# Side-chain replacements in an antibody Fv against biphenyl 2,3-dioxygenase

The target, bacterial biphenyl 2,3-dioxygenase (residues unprefixed): MTEATDFVTVAPAADLPPGERLVFEYGRHWVVVFNVDGEYYAIEDCCTHEEYPLSEGTLRGYSIECAKHGANFDIRTGEVLAPPAIIPVKTYPVRIQDGQIQVAVPG

The starting Fv (heavy chain H:, light chain L:, each numbered sequentially): VH: QVQLVQSGAEVKKPGASVKVSCKASGYIFSVHNIHWVRQAPGQGLEWMGYINTNDGNAKYNEKFRGKATMTSDTSASTAYMELSSLRSDDTAVYYCARVGHLRHDFLYWGQGTTVTVSS VL: DIVMTQSPSTLSASVGDRVTITCKASQDVSDYLAWYQQKPGKAPKLLISDADKLESGVPSRFSGSGSGTEFTLTISSLQPDDFATYFCQQYKEEVTTFGQGTKLEIK

Structure prediction before any mutation:
């Protein structure tokens, strides 16, 4: 069995224009997908400092700032860019296939 | 505004079936599960399961497996729950519900649909 | 399944009273515990999430506490609008379960 087969279809790409973000629930996962000038990135939508939606924060370049206490994360890698968080956020592979946004989430 | 609006009350005879609808608005339907919760007269709340509105797969509480069938129609932004082989102890109010963002508790509720099964 | 047991089943109280309702879980649910208020003929209303987080628009006289297996809902000074049935819910596991309810009646 190949490991490349667990992508889920989230939404049409037309529903996520550049500069926008989309949050989805899949099972018990919360994921935000960002469109940054035609590049797509997906992260767990939960600040690792305190459970708070990163999708409600301000994106500056690739740095998403948690609205609660100002922790920053790189949406490409999940790495912490500014305190108070110390644990990276999880990232998820994203692709566009047949005009659809697809994200690899754990089954 | 997130809103869940359910179909109206139903009166059924034993052995019949019923399909309750839950129309969602104020968000992208396919990005949230829709849960179903039952409340028998004068009793507490029982979680029945949910429909994953993205992939169309349902997860059931085992108590209701075979009794309830949960489906959805994304083009209508509507979730459905069908109850089969109705018995008098299926008389209850049935709610649809949705969790809040980053949550697993139910922030948004439909108004409820009363199903009465009587001979 | 995790069994949630509320006490008391019925509570009689007067306007201005301090009221405490308890909820016990059959196993550890951490802080994944919510409290709901339900009035006759109405859907439940979420009051408190994560054991102690007050929902927006809920009066500050409501508070929650506890973790693990024992939880309390407190109403510091009972108002006429507070006579209702109250339920706890654990959502630690996907099979979420509710307490049997506590009916708060006017004395």
């Amino acid at each position: 069995m190949t490991e490349a087969t667990d992508f889920v279809t989230v939404a049409p790409a037309a529903d996520l224009p550049p500069g926008e973000r989309l949050v989805f629930e899949y099972g018990r996962h919360w994921v935000v997908v960002f469109n940054v000038d035609g590049e797509y990135y997906a992260i767990e939508d939960c600040c690792t400092h305190e459970e708070y939606p990163l999708s409600e924060g301000t994106l500056r370049g690739y740095s998403i700032e948690c609205a609660k206490h100002g922790a920053n994360f790189d949406i490409r890698t999940g790495e912490v860019l500014a305190p108070p968080a110390i644990i990276p956020v999880k990232t998820y592979p994203v692709r566009i296939q047949d005009g659809q946004i697809q994200v690899a989430v754990p089954g | 505004q997130v809103q869940l609006v359910q179909s109206g009350a139903e009166v059924k005879k034993p052995g019949a079936s019923v399909k309750v609808s839950c129309k969602a608005s104020g968000y992208i339907f396919s990005v949230h599960n829709i849960h179903w919760v039952r409340q028998a007269p004068g009793q507490g709340l029982e979680w029945m399961g949910y429909i994953n509105t993205n992939d169309g797969n349902a997860k059931y509480n085992e108590k209701f497996r075979g009794k309830a069938t949960m489906t959805s129609d994304t083009s209508a932004s509507t979730a459905y729950m069908e109850l089969s082989s109705l018995r008098s102890d299926d008389t209850a109010v049935y709610y649809c519900a949705r969790v809040g963002h980053l949550r697993h508790d139910f922030l948004y509720w439909g108004q409820g649909t009363t199903v009465t099964v009587s001979s | 399944d995790i069994v949630m047991t509320q006490s008391p089943s019925t509570l009689s109280a007067s306007v201005g009273d301090r009221v405490t309702i308890t909820c016990k879980a059959s196993q550890d649910v951490s802080d994944y515990l919510a409290w709901y208020q339900q009035k006759p003929g109405k859907a439940p209303k979420l009051l408190i999430s994560d054991a102690d987080k007050l929902e927006s628009g809920v009066p500050s006289r409501f508070s929650g506490s506890g973790s693990g297996t024992e939880f309390t809902l407190t109403i510091s000074s009972l108002q006429p609008d507070d006579f209702a049935t109250y339920f706890c819910q654990q959502y630690k596991e996907e099979v979420t379960t509710f307490g049997q309810g506590t009916k708060l009646e006017i004395k």

All structures were computed, and every change in binding reflects a model's assessment of the predicted interface rather than a measurement.

1. The starting design served as the reference for H:Gly100→Tyr/H:Arg103→Lys. Both original residues lay in CDR-H3 and only grazed Trp30 of the target. The variant was probably a better binder and became the reference. H:Tyr100 formed a hydrogen bond to Glu56, and H:Lys103 a salt bridge with Glu51. Reaching these acidic side chains plausibly helped, although the contribution of each replacement could not be separated.

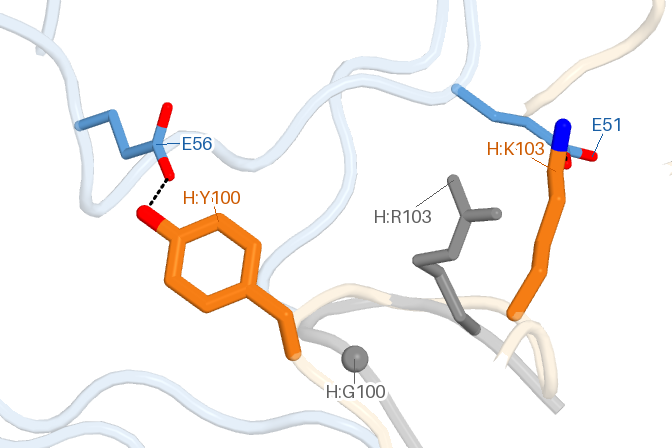
H:Gly100→Tyr/H:Arg103→Lys beside Glu51 and Glu56, with old side chains gray, new ones orange and target residues blue. Dashes in these pictures mark polar contacts in a single prediction; the discussion ignores those that don't recur across predictions.

2. H:Asn54→Glu altered a CDR-H2 residue that hydrogen-bonded to the Thr9 backbone and rested against Phe24 and Tyr26. This variant probably bound far less strongly and was set aside. No reliable pose emerged, so the glutamate's contacts could not be assigned. One possible reason is the cost of stripping water from a carboxylate beside aromatic rings that offer no compensating charge.

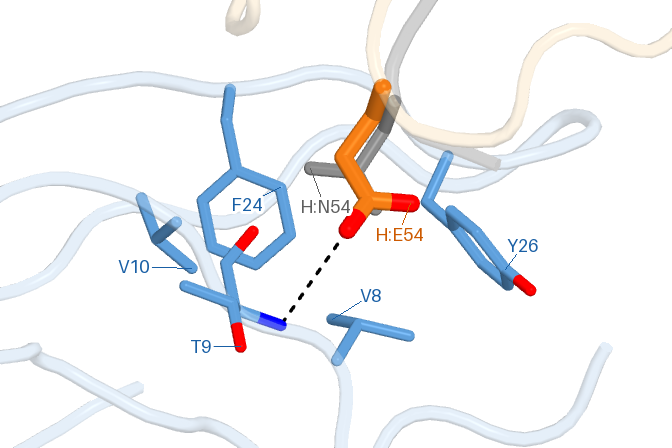
H:Asn54→Glu with target residues Val8, Thr9, Val10, Phe24 and Tyr26.

3. H:Asn52→Met/H:Asp55→Phe changed two CDR-H2 residues lying against Tyr26, to which the aspartate also hydrogen-bonded. The predicted outcome was a less stable complex, and the reference stood. Both new side chains touched Tyr26, and H:Phe55 reached Val8 but could not keep the hydrogen bond. Nearby, H:Asn54 lost its packing against Phe24 and Tyr26. The larger, nonpolar pair may have unseated the loop, but neither replacement could be blamed alone.

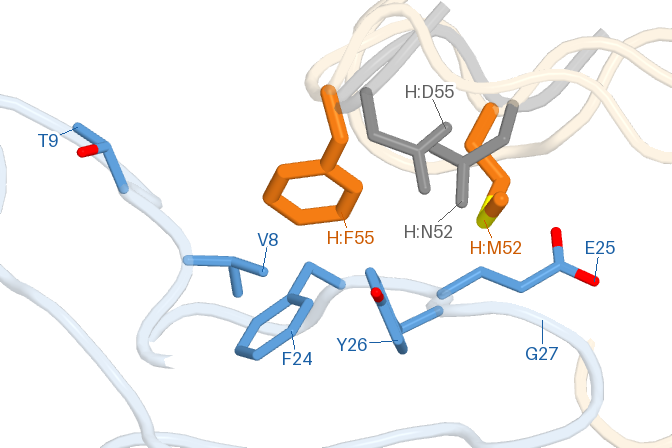
H:Asn52→Met/H:Asp55→Phe near Val8, Thr9 and the target segment from Phe24 to Gly27.

4. H:Asn52→Leu replaced only the asparagine that leaned on Tyr26. The variant was probably a worse binder and was not kept. Leucine still touched Tyr26, but H:Asn54 left Phe24 and H:Leu102 lost its backbone hydrogen bond to Trp30. New backbone hydrogen bonds from L:Tyr91 and L:Lys92 to Arg28 apparently did not compensate. A small polar side chain seemed to suit H:52 better than a hydrophobic one of similar size.

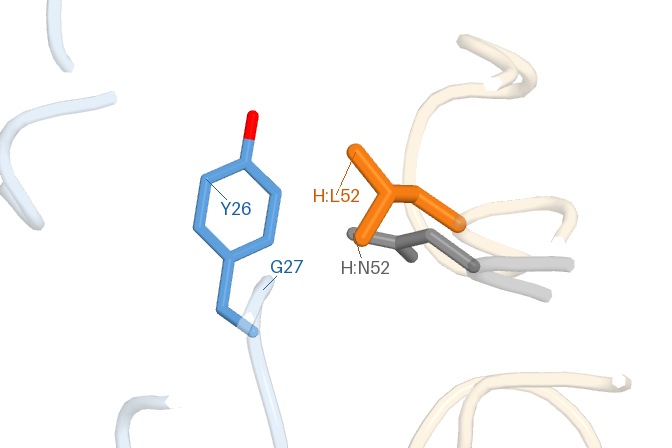
H:Asn52→Leu beside target residues Tyr26 and Gly27.

5. H:Asp55→Asn/H:Tyr100→His replaced the hydrogen-bonding partners of Tyr26 and Glu56, respectively. The variant probably bound about as strongly as the reference, which was retained. Both bonds disappeared: H:Asn55 lay against Val8, and H:His100 merely brushed Trp30. Meanwhile H:Asn52 gained a hydrogen bond to the Gly27 backbone, and H:Asn54 switched from the backbone of Thr9 to that of Glu25. Either the lost bonds mattered little or the rearrangement offset them.

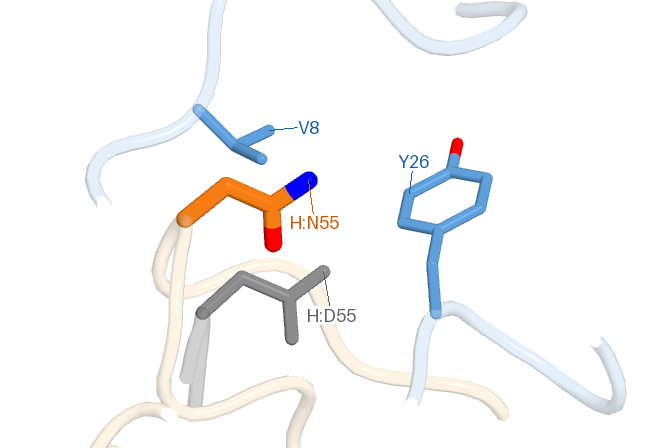
H:Asp55→Asn with Val8 and Tyr26 of the target.

6. H:Ile28→Arg/H:Asn33→Arg placed two arginines in CDR-H1. The isoleucine had touched Asp15, while the asparagine had hydrogen-bonded to Glu25 and the Gly27 backbone. The pair was predicted to destabilize the complex and was dropped. Nevertheless, H:Arg28 formed a salt bridge with Asp15, and H:Arg33 formed one with Glu25 while keeping the bond to Gly27. The contacts did not readily explain the result, although salt bridges often fail to repay the cost of desolvating and ordering long side chains.

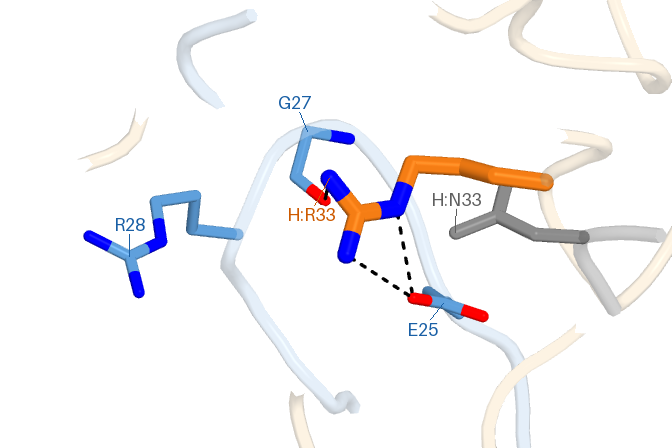
H:Asn33→Arg near target residues Glu25, Gly27 and Arg28.

7. H:Asn52→Phe/H:Leu102→Gly involved both CDR-H2 and CDR-H3. H:Asn52 had touched Tyr26, and H:Leu102 had nestled among Trp30, Cys46, Glu51, Tyr52 and Pro53. This was probably a worse binder, so the reference stayed. The phenylalanine found no lasting contact, the glycine only skimmed Trp30, and neighboring H:His101 lost its packing against Pro53. Emptying the leucine's largely nonpolar site was a likely cost, but variant 4 suggested that losing H:Asn52 could also have contributed.

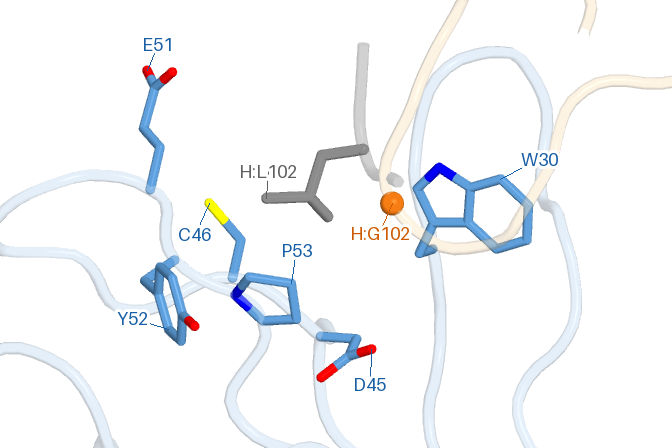
H:Leu102→Gly amid target residues Trp30, Asp45, Cys46, Glu51, Tyr52 and Pro53.

8. H:His32→Arg replaced a CDR-H1 histidine that hydrogen-bonded to Glu25 and lay against Trp30. The variant probably bound about as strongly as the reference and was not adopted. Arginine packed against Val23, Glu25 and Trp30 and hydrogen-bonded to the Val23 backbone. Its long side chain apparently stood in for the ring, preserving the packing while exchanging one polar partner for another.

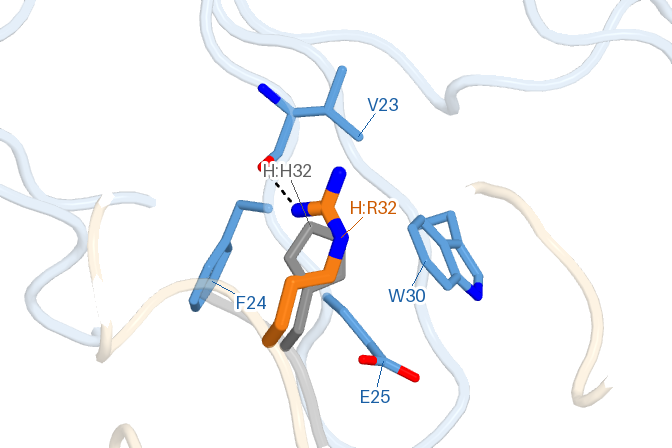
H:His32→Arg with Val23, Phe24, Glu25 and Trp30 of the target.

9. H:His32→Gly changed the same residue, which in the reference contacted Glu25 and Trp30. The computed outcome was a greatly destabilized complex, and histidine was retained. Glycine scarcely reached Glu25, and the hydrogen bonds from H:Asn33 to Gly27 and from H:Leu102 to Trp30 also vanished. Together with variant 8, this suggested that H:32 needed a substantial side chain against Trp30. The flexibility of glycine may also have loosened the loop.

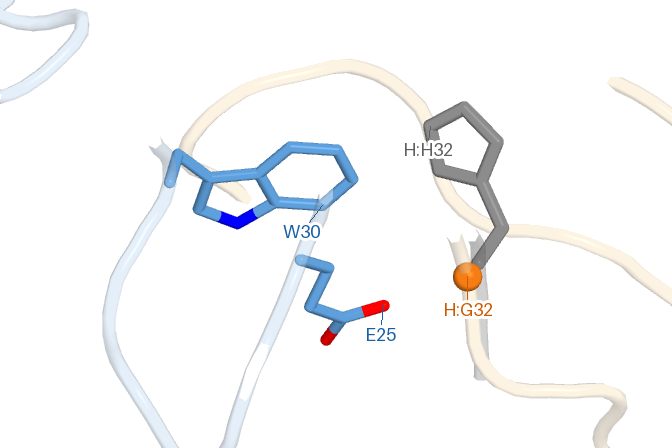
H:His32→Gly beside target residues Glu25 and Trp30.

10. H:Ile28→Thr put a smaller, polar residue at the CDR-H1 position that touched Asp15. The result was probably a worse binder and was not carried forward. Threonine made no persistent contact with the target, so lost packing was a plausible cause. Contact alone might not suffice here, since arginine had reached Asp15 in variant 6, although a second replacement clouded that comparison.

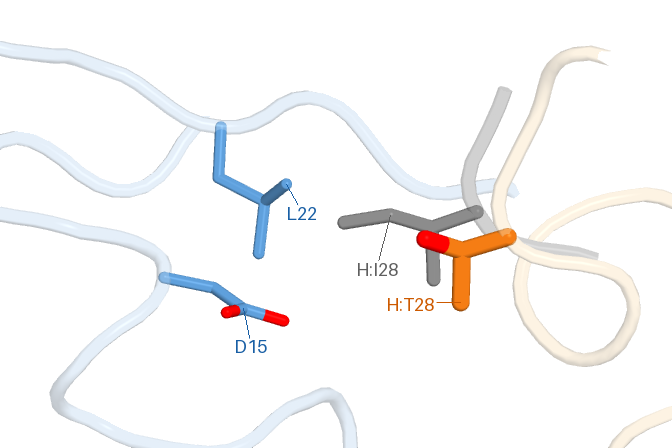
H:Ile28→Thr near target residues Asp15 and Leu22.

11. H:Val31→Arg lengthened a CDR-H1 residue that touched Val10 and Phe24 and shared a backbone-to-backbone hydrogen bond with Glu25. The variant probably bound far more strongly and became the reference. Arginine kept the backbone bond and the Phe24 contact, and reached Leu22 instead of Val10. Elsewhere H:Asn52 gained a hydrogen bond to the Gly27 backbone, H:His32 lost its bond to Glu25, and L:Asp50 approached the like-charged Glu51. The arginine formed no salt bridge, so the benefit may have come from laying its long aliphatic stem along the target strand.

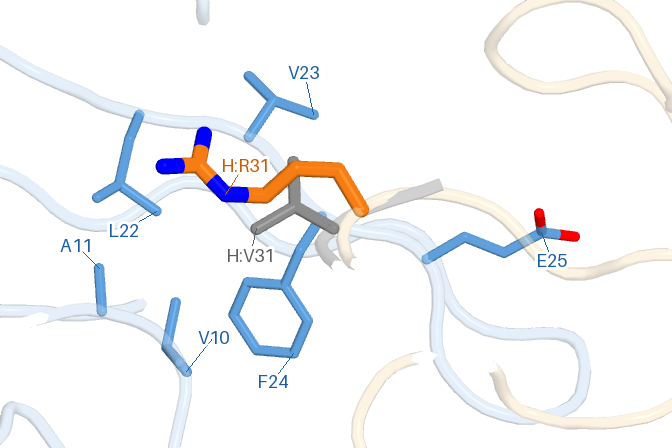
H:Val31→Arg with Val10, Ala11 and the target strand from Leu22 to Glu25.

12. H:Asn54→Ile replaced the CDR-H2 asparagine that, in this reference, hydrogen-bonded to the Thr9 backbone and touched Tyr26. It was predicted to stabilize the complex, and the variant became the reference. Isoleucine gave up the hydrogen bond but fitted against Val8, Val10, Phe24 and Tyr26. These strand residues offered a hydrophobic patch, which would explain both the preference for a branched nonpolar side chain and the poor showing of glutamate in variant 2.

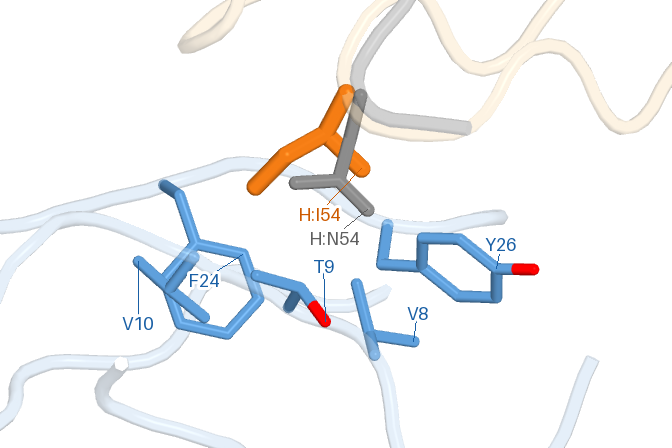
H:Asn54→Ile among target residues Val8, Thr9, Val10, Phe24 and Tyr26.

13. L:Tyr32→Leu changed a CDR-L1 tyrosine that hydrogen-bonded to Glu51. This was probably a neutral change, and the reference stood. Leucine made no sustained contact, but H:Lys103 formed a salt bridge with Glu51 and H:Leu102 packed against it. The heavy chain may thus have made up for the missing tyrosine.

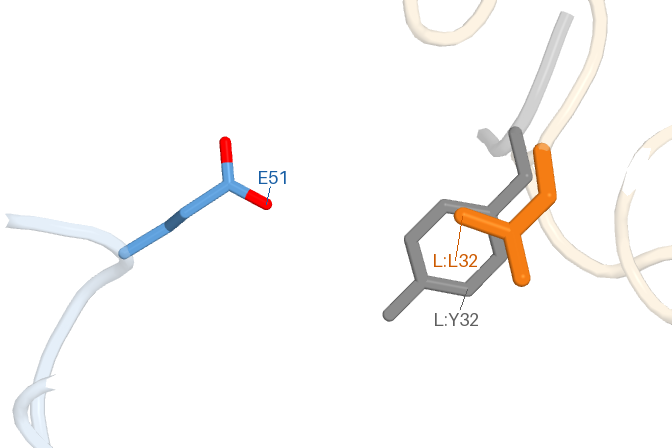
L:Tyr32→Leu beside Glu51 of the target.

14. H:His104→Tyr enlarged a CDR-H3 ring that rested on Arg28. The variant probably bound about as strongly as the reference and was not kept. Tyrosine packed against Arg28 and Trp30 and hydrogen-bonded to Glu25, Trp30 and the Arg28 backbone. These richer contacts did not account for the level outcome, though new hydrogen bonds may merely replace those that the separate proteins make with water.

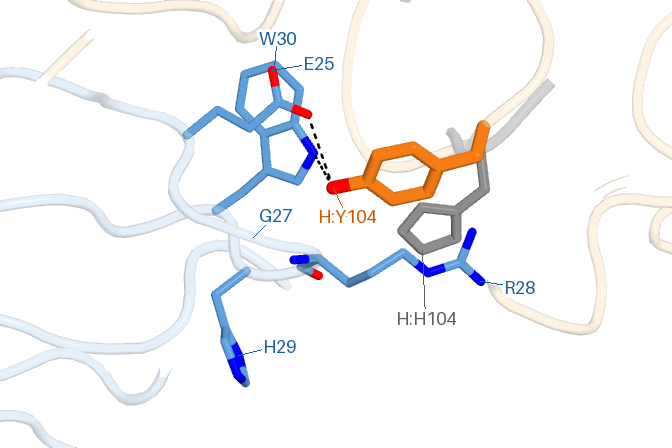
H:His104→Tyr with target residues Glu25, Gly27, Arg28, His29 and Trp30.

15. H:Tyr50→Arg/L:Lys92→Glu altered a CDR-H2 tyrosine lying against Gly27 and a CDR-L3 lysine that hardly reached Arg28. The predicted stability of the complex was essentially unchanged, and the reference remained. H:Arg50 made only glancing contact with Gly27 and Gly107, while L:Glu92 hydrogen-bonded to Arg28 through its backbone. Lysine had made that same bond in the starting design, so it did not require an acidic side chain. Both positions may have been tolerant, or opposing effects may have canceled.

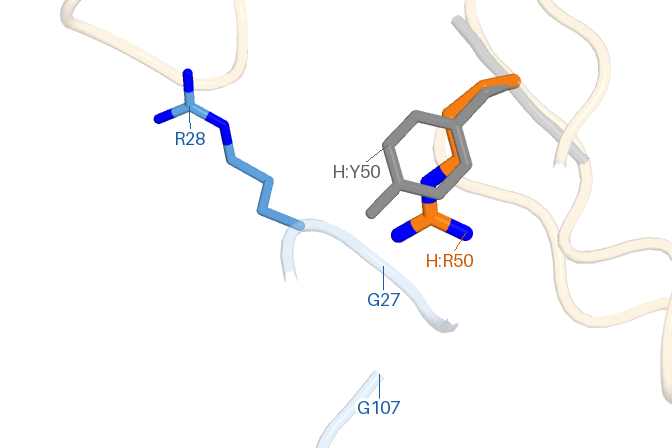
H:Tyr50→Arg near target residues Gly27, Arg28 and Gly107.

16. L:Glu94→Trp replaced a CDR-L3 glutamate that lay against Arg28. The change was probably neutral and was not adopted. Tryptophan also rested on Arg28, while H:Tyr50 gained a hydrogen bond to the Gly107 backbone and H:Ile54 lost touch with Val8. Since an acid and an aromatic ring served about equally, negative charge appeared unnecessary here.

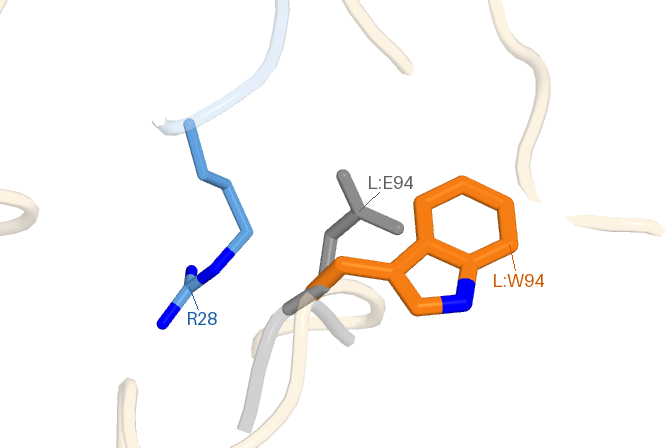
L:Glu94→Trp beside Arg28 of the target.

The best design overall was variant 12, carrying H:Val31→Arg/H:Asn54→Ile/H:Gly100→Tyr/H:Arg103→Lys. It was predicted to bind far better than the starting design, and its interface was modeled with confidence.

Its sequence: VH: QVQLVQSGAEVKKPGASVKVSCKASGYIFSRHNIHWVRQAPGQGLEWMGYINTIDGNAKYNEKFRGKATMTSDTSASTAYMELSSLRSDDTAVYYCARVYHLKHDFLYWGQGTTVTVSS VL: DIVMTQSPSTLSASVGDRVTITCKASQDVSDYLAWYQQKPGKAPKLLISDADKLESGVPSRFSGSGSGTEFTLTISSLQPDDFATYFCQQYKEEVTTFGQGTKLEIK

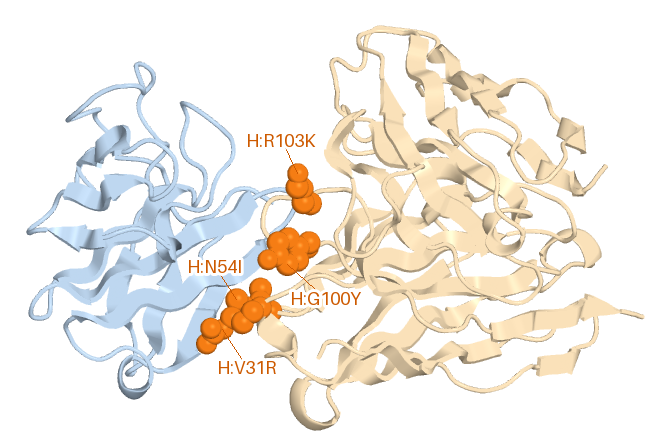
The whole final complex, with the target pale blue, the binder pale orange and side chains that differ from the start shown as orange spheres.

The predictions favored a binder whose heavy chain covered the target from Leu22 to Trp30. In CDR-H1 this meant arginine at H:31, reaching Leu22 and Phe24, and a sizable residue such as histidine or arginine at H:32 against Trp30, with H:Asn33 hydrogen-bonding to Glu25 and Gly27. In CDR-H2 it meant a branched hydrophobic residue at H:54 for the patch of Val8, Val10, Phe24 and Tyr26, but a small polar asparagine at H:52.

In CDR-H3, H:His101 and H:Leu102 covered Trp30 and Pro53, although neither was varied alone. H:Tyr100 and H:Lys103 were favored as a pair, even though their bonds to the target's glutamates did not persist in the final model. The positions tested around Arg28, along with L:32, tolerated other side chains without a predicted gain.

The predictions argued against glutamate at H:54, glycine at H:32, threonine in place of H:Ile28 and hydrophobic residues at H:52. Less certainly, they disfavored glycine at H:102 and paired arginines at H:28 and H:33. Additional hydrogen bonds or salt bridges were not in themselves a dependable route to stronger predicted binding.